Antibody variants against a bacterial DUF86 domain-containing protein

The target is a bacterial DUF86 domain-containing protein, or possibly one domain of it. The site is helical, mixing charged and polar side chains with hydrophobic ones.

Target: MGQRESNLLWLRDMLDHILSCQQQLEWTTDSQAVHVLTEVMLRDLDRCQRLCQGIHRRAEQHATAV

Starting antibody Fv: VH: QVQLVQSGAEVKKPGSSVKVSCKASGYFFTSSFIHWVRQAPGQGLEWMGIIFPYSGTTYYNQRFKGRVTITADESTSTAYMELSSLRSEDTAVYYCAREGHYDHPLAYWGQGTLVTVSS VL: DIVMTQTPLSLSVTPGQPASISCRSSQSLLDINENYFLHWYLQKPGQSPQLLIYKLSNRFSGVPDRFSGSGSGTDFTLKISRVEAEDVGVYYCMQDLDLPETFGQGTKLEIK

A model of the two together, with the target as the first chain:
Amino acid sequence: MGQRESNLLWLRDMLDHILSCQQQLEWTTDSQAVHVLTEVMLRDLDRCQRLCQGIHRRAEQHATAV
Amino acid sequence: QVQLVQSGAEVKKPGSSVKVSCKASGYFFTSSFIHWVRQAPGQGLEWMGIIFPYSGTTYYNQRFKGRVTITADESTSTAYMELSSLRSEDTAVYYCAREGHYDHPLAYWGQGTLVTVSS
Amino acid sequence: DIVMTQTPLSLSVTPGQPASISCRSSQSLLDINENYFLHWYLQKPGQSPQLLIYKLSNRFSGVPDRFSGSGSGTDFTLKISRVEAEDVGVYYCMQDLDLPETFGQGTKLEIK
């Protein structure tokens, strides 16, 4: 469906962004930059978790309805 | 300090399009999601869609049936919402909004842009 | 889509008296970490909406402690222990558990 495909695109893009932030953390020790990068990663992780839970919930609903 | 400053009020004819801008400052533009919300006179808030400026990925409320296009320009730290095939019912204040900390939803709002659709 | 239904849609309160606003969702807003993705906003006359309460019961920065949120499952409540003149406006519940994010219809609070 279009919504499932859209959710998977969002999940991919947020995971890419988290990886980009992790890669920046490998070569910066500036405390202000570390704080910003980790805050951004936490927000992306929270949204990824919600997307995954939604996909999981809908898959479980279809499985039990059959 | 996070700020969202929107473009000015517009008067449009039915059948035309409008493009509202939302200039962000005080944070890394690609590090947050931008939402668009509208409010017709005397009515409630209606969520229109969201963009992730990092990738340009969007999600639109199906109520608008493909009339909404949301974009972002990283070089100017500006998000845009374009609404096409305007009708009088599209007369509303259009807001952009940004999430705050990872657990603060829609904590920062633009000042709103009035779009009036009349003959 | 998750439908958010507010009651009442309009409320007149004598200053100093409590107020209570209900919000009901068409499905549970609970995530796996036992957080509710239910939030409350106030739109004062002529202003943009402002965040009051996030994740059920957490007051946003600068929000007075006379505001509190509670609920569970699909039934949620915003309470104002003593209404003040500055509290006038329209209150909205909102969910961001799933896309599209959705608002309730709003509850207009007026002073008698």

Heavy- and light-chain residues carry the prefixes H: and L:, and unprefixed residues belong to the target. Numbering is sequential along each chain. All structures and binding effects described here are computed, not measured. Each variant is compared with the parent, the best design so far.

1. L:D31M replaces a CDR-L1 aspartate that only grazes Gln53. Predicted affinity increases, and this variant becomes the parent. The methionine lies against Gln49, Arg50 and Gln53, and the L:Leu30 backbone gains a hydrogen bond to Gln53. A flexible nonpolar side chain probably suits the hydrocarbon stems of these polar residues.

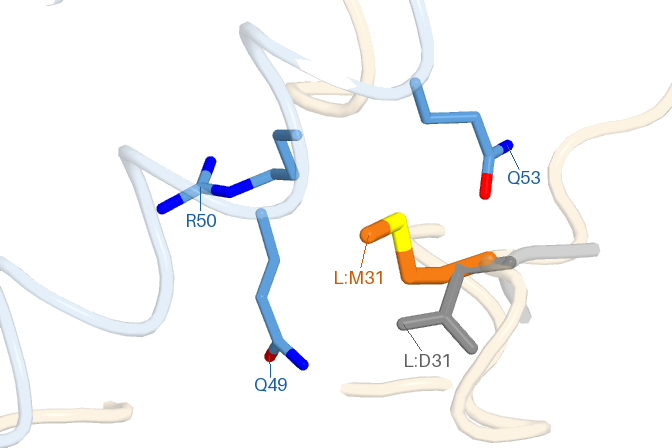
L:D31M, with the old side chain gray, the new one orange, and target residues Gln49, Arg50 and Gln53 blue. Dashes in these pictures mark polar contacts in a single prediction; some don't hold up in repeat predictions, and the text doesn't count them.

2. H:I50W enlarges a CDR-H2 residue resting against Trp10. The variant comes out far behind in the prediction. The tryptophan reaches Trp10 and Arg47, but Trp10 loses its contact with H:Phe52 and its hydrogen bond to the H:Thr58 backbone, which suggests crowding.

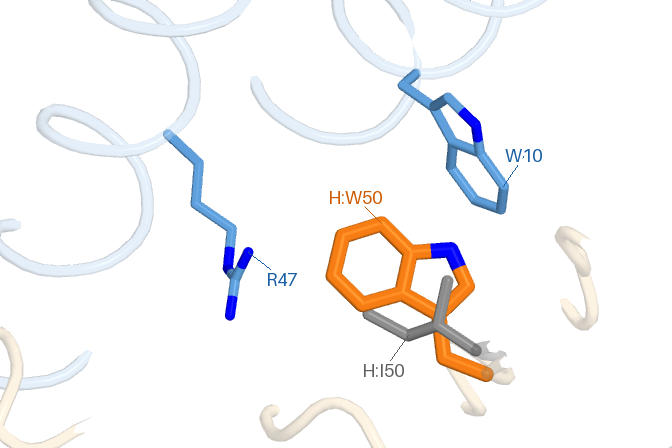
H:I50W beside Trp10 and Arg47.

3. H:S31K/L:L99Y changes a CDR-H1 serine contacting His17, Val40 and Arg43, and a CDR-L3 leucine whose backbone bonds to Gln3. Predicted affinity falls. The lysine keeps the serine's partners, while the tyrosine adds a hydrogen bond to Arg47, which loses its salt bridge with L:Glu101. That loss, or positive charge near Arg43, may be responsible.

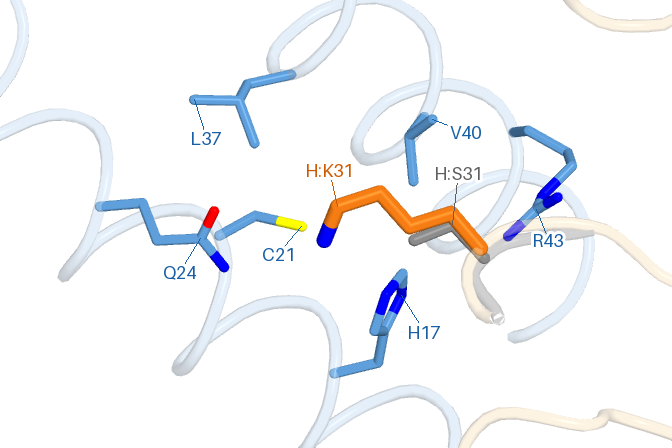
H:S31K among target residues including His17, Val40 and Arg43.

4. H:F52R/L:F37W replaces a CDR-H2 ring touching Trp10, Asp13, Met14 and His17, and a CDR-L1 ring against Asp46 and Arg50. The pair is predicted to weaken binding. Both positions keep their partners, and the arginine adds salt bridges to Asp13 and Asp44. These may not repay the cost of burying a charge and loosening nearby H:Tyr54, although the tryptophan could also contribute.

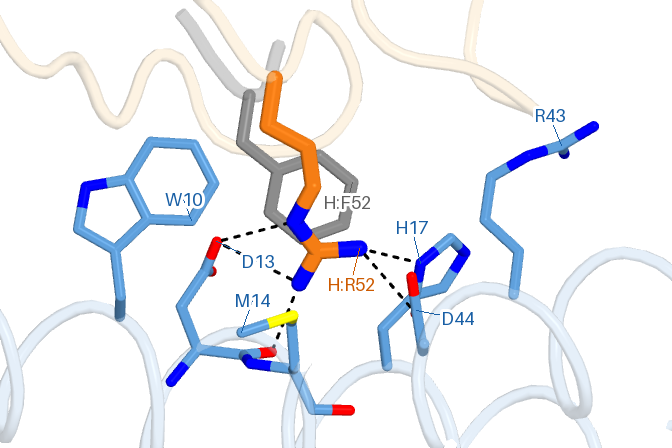
H:F52R with Trp10, Asp13, Met14, His17 and Asp44.

5. H:Y54W/H:H101N alters a CDR-H2 tyrosine along Asp16, His17 and Ser20, and a CDR-H3 histidine hydrogen-bonded to Glu39. Predicted affinity rises, and both edits are carried forward. The tryptophan covers Asp16 and His17 without the tyrosine's bond to the Asp16 backbone, and the asparagine scarcely reaches Glu39. These contacts do not explain the gain.

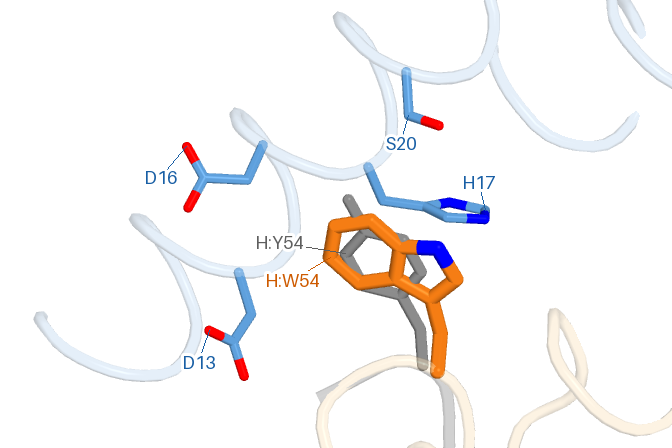
H:Y54W near Asp13, Asp16, His17 and Ser20.

6. H:F33N/H:Y59Q/H:Y102V/L:D96T removes the rings of H:Phe33 (against Trp10, Met14 and Arg43), H:Tyr59 (Gln3, Ser6 and Trp10) and H:Tyr102 (Leu42 and Arg43), plus an aspartate paired with Arg50. Predicted affinity decreases sharply. H:Gln59 bonds to Gln3, Ser6 and Asn7, but H:Asn33 retains only Trp10, H:Val102 meets Glu39 instead, and L:Thr96 keeps just a backbone bond. The new polar contacts apparently cannot replace the lost packing and the aspartate's salt bridge.

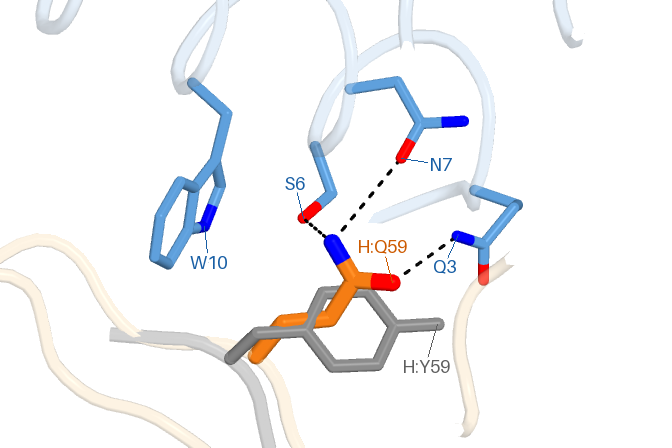
H:Y59Q with Gln3, Ser6, Asn7 and Trp10.

7. H:S55N/H:T57S/H:Y102M/L:L30I changes the CDR-H2 hydroxyl residues bonded to Asp13, the tyrosine against Leu42 and Arg43, and a leucine whose backbone bonds to Gln53. This variant comes out behind in the prediction. Those hydrogen bonds survive, but H:Ser57 loses the threonine's contact with Leu9, H:Met102 trades Arg43 for Glu39, and L:Glu101 separates from Arg47. Any of these losses could matter.

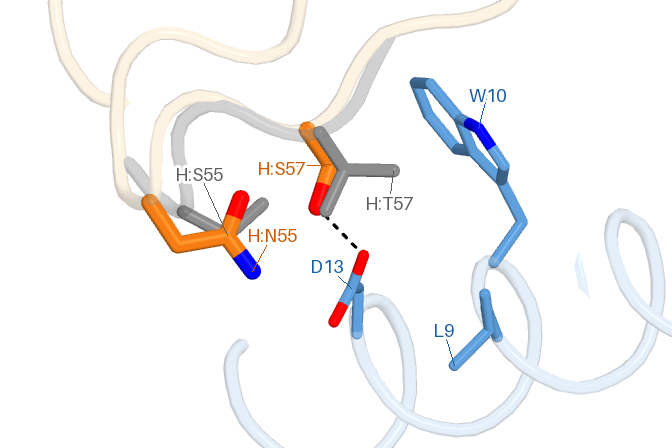
H:T57S and H:S55N beside Leu9, Trp10 and Asp13.

8. H:F33T/H:T58L/L:M31T/L:F37D edits the heavy chain's ring against Trp10, Met14 and Arg43 and its threonine backbone-bonded to Trp10, along with light-chain side chains covering Arg50. Predicted affinity falls steeply. The pose shifts, H:Thr33 only brushes Met14, H:Leu58 has no stable contact, and L:Thr31 retains Arg50 alone. Reduced nonpolar contact probably outweighs a new salt bridge from L:Asp37 to Arg50.

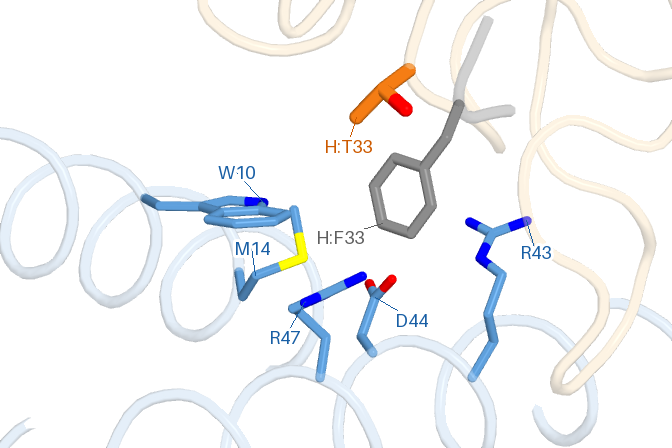
H:F33T among target residues including Trp10, Met14 and Arg43.

9. H:S31N/H:F33I/L:F37Y/L:L99F replaces the serine bonded to His17 and Arg43, the ring against Trp10, Met14 and Arg43, the ring over Asp46 and Arg50, and the leucine backbone-bonded to Gln3. The combination is predicted to strengthen binding and becomes the parent. H:Asn31 adds packing against His17 and Val40, H:Ile33 keeps only Arg43, L:Tyr37 gains a hydrogen bond to Asp46, and L:Phe99 settles against Trp10 and Arg47. The added contacts plausibly help, but no edit can be credited alone.

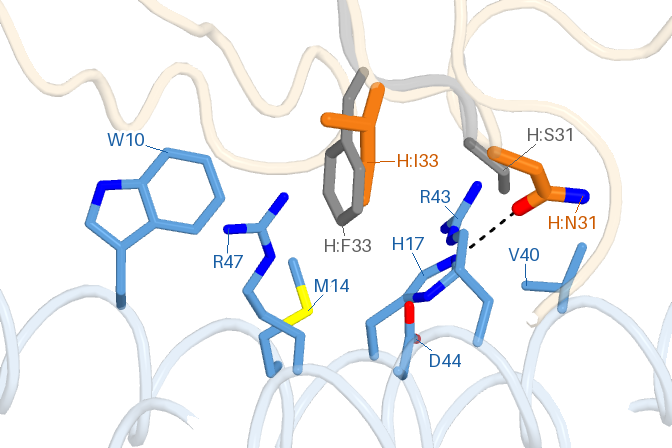
H:F33I and H:S31N with Trp10, Met14, His17, Val40 and Arg43.

10. H:F52N removes the ring touching Trp10, Asp13, Met14 and His17. Predicted affinity is essentially unchanged, and the parent is retained. The asparagine stays against Trp10 and hydrogen-bonds to Asp13 and His17, so polar interactions seem to compensate for lost packing.

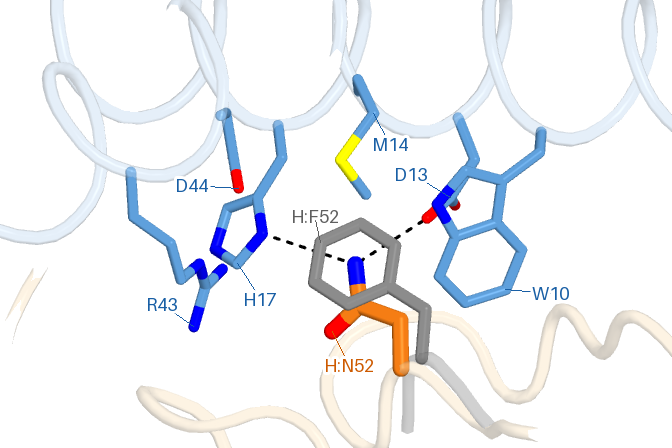
H:F52N near Trp10, Asp13, Met14 and His17.

11. H:I33N/H:I50V/H:S55I/L:Y37F changes the isoleucines against Arg43 and Trp10, and the hydroxyl residues bonded to Asp13 and Asp46, respectively. The prediction puts this variant far behind. H:Asn33 moves from Arg43 to Trp10, which H:Val50 still touches. H:Ile55 and L:Phe37 remain against their aspartates without hydrogen bonds, and covering carboxylates in this way is probably costly.

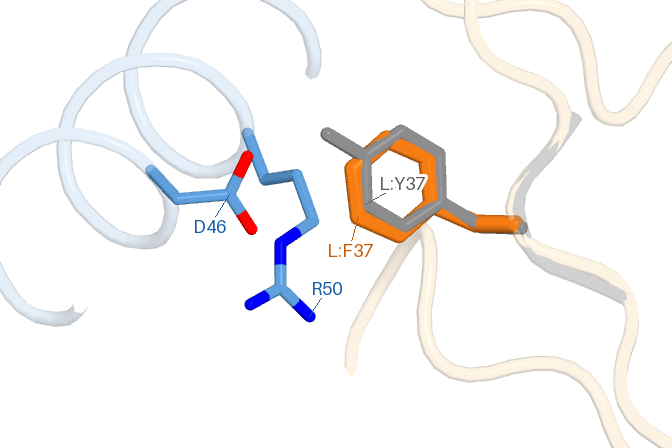
L:Y37F beside Asp46 and Arg50.

12. H:N31D/H:W54E/L:D96W/L:F99N replaces heavy-chain residues touching His17, the aspartate paired with Arg50, and the ring against Trp10 and Arg47. A large decrease in predicted affinity follows. H:Asp31 loses His17, while H:Glu54 bonds to it but gives up the tryptophan's packing. L:Trp96 meets Arg50 without a salt bridge, and L:Asn99 leaves Arg47 while bonding to Gln3 and Asn7. The lost ion pair and added negative charge near Asp16 are plausible causes.

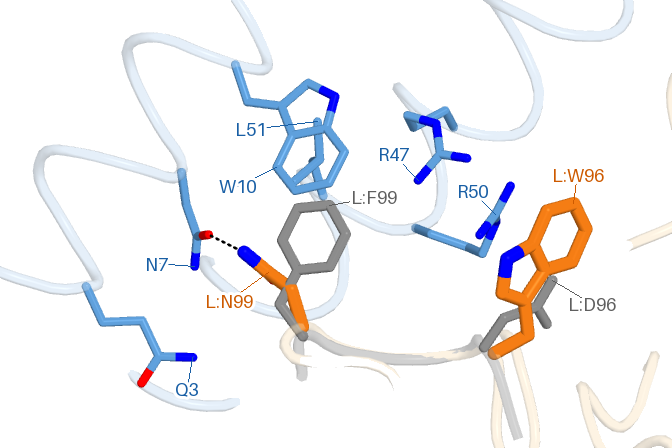
L:F99N and L:D96W with Gln3, Asn7, Trp10, Arg47 and Arg50.

13. H:I50L/H:F52I/H:T58N/L:F99S alters residues that all contact Trp10. These edits are predicted to weaken binding greatly. H:Leu50 still meets Trp10, but H:Ile52 touches only Met14, H:Asn58 loses the backbone bond, and L:Ser99 hardly reaches the target. Dismantling the enclosure around Trp10 is the likely reason.

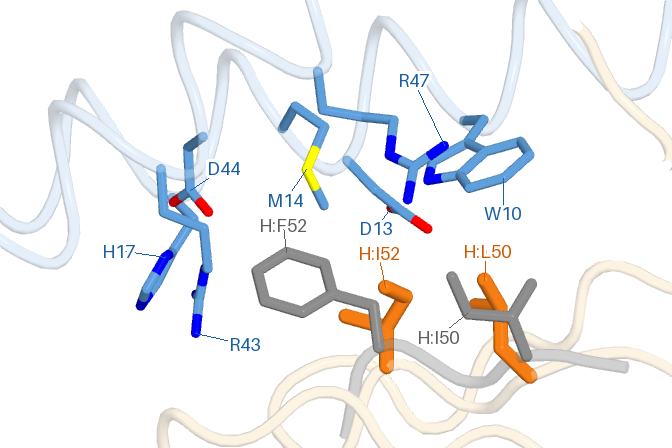
H:F52I and H:I50L with Trp10, Asp13, Met14, His17 and Arg47.

14. L:N33T replaces a CDR-L1 asparagine hydrogen-bonded to Gln49. Predicted affinity falls sharply. The threonine only skims Gln49, and heavy-chain contacts with Trp10, Asp16 and His17 are also lost. The asparagine's amide may therefore help to position the whole Fv.

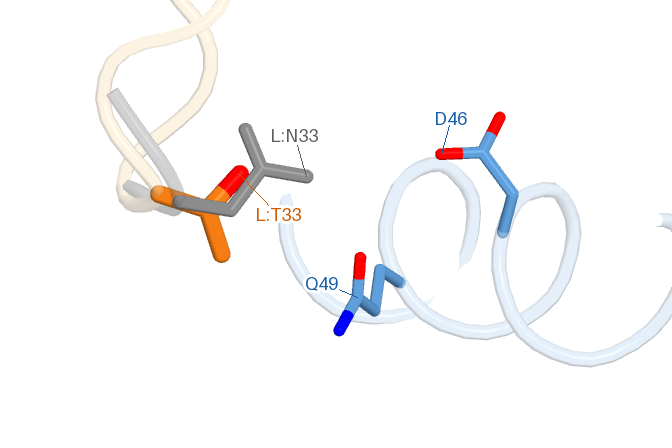
L:N33T near Asp46 and Gln49.

15. H:H35Q/H:T58F/H:G100Q/L:M31S changes a histidine grazing Arg47, the threonine backbone-bonded to Trp10, a glycine grazing Arg43, and the methionine across Gln49, Arg50 and Gln53. The variant comes out far behind in the prediction. H:Gln35 remains marginal, H:Phe58 and H:Gln100 make no lasting contact, and L:Ser31 scarcely reaches Gln49 and Gln53. Losing the methionine's packing and the Trp10 bond probably contributes.

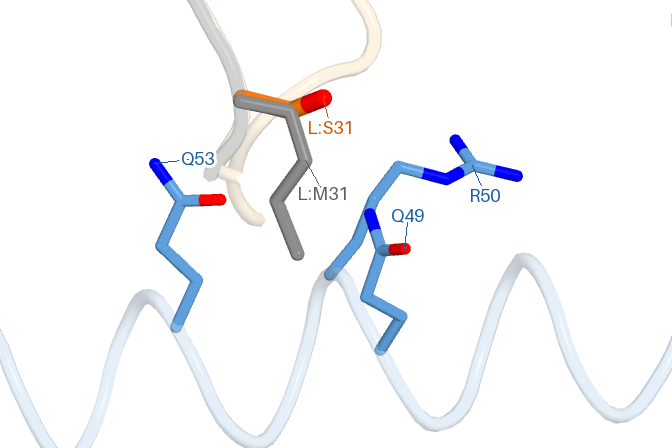
L:M31S beside Gln49, Arg50 and Gln53.

The best design is variant 9, whose predicted affinity is far above that of the start. It carries H:S31N/H:F33I/H:Y54W/H:H101N and L:D31M/L:F37Y/L:L99F, and its interface is modelled with confidence.

Final design: VH: QVQLVQSGAEVKKPGSSVKVSCKASGYFFTNSIIHWVRQAPGQGLEWMGIIFPWSGTTYYNQRFKGRVTITADESTSTAYMELSSLRSEDTAVYYCAREGNYDHPLAYWGQGTLVTVSS VL: DIVMTQTPLSLSVTPGQPASISCRSSQSLLMINENYYLHWYLQKPGQSPQLLIYKLSNRFSGVPDRFSGSGSGTDFTLKISRVEAEDVGVYYCMQDLDFPETFGQGTKLEIK

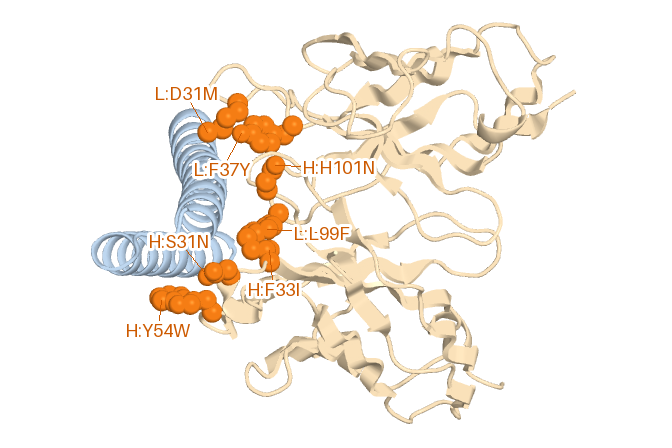
The final complex, with the target pale blue, the binder pale orange, and side chains that differ from the start as orange spheres.

The predictions favor a binder that encloses Trp10 without crowding it, using H:Ile50, H:Phe52, L:Phe99 and the H:Thr58 backbone. Asparagine serves about as well as phenylalanine at H:52. They also favor hydroxyl groups facing the aspartates, with H:Ser55 and H:Thr57 at Asp13 and L:Tyr37 at Asp46, while H:Asn31 and H:Trp54 flank His17.

Around the target's arginines, the preferred design combines nonpolar cover with complementary charge. H:Ile33 and H:Tyr102 lie against Arg43, L:Met31 spans Gln49, Arg50 and Gln53, H:Glu99 and L:Glu101 pair with Arg47, and L:Asp96 pairs with Arg50. Single edits give the clearest support to methionine at L:31, asparagine at L:33 and isoleucine over tryptophan at H:50. Most other preferences rest on combined edits or modelled contacts. The predictions argue against excess bulk at H:50, shortening the side chains that cover the arginines, and giving up hydrogen bonds to Asp13, Asp46 or Gln49. A new salt bridge does not necessarily repay lost packing.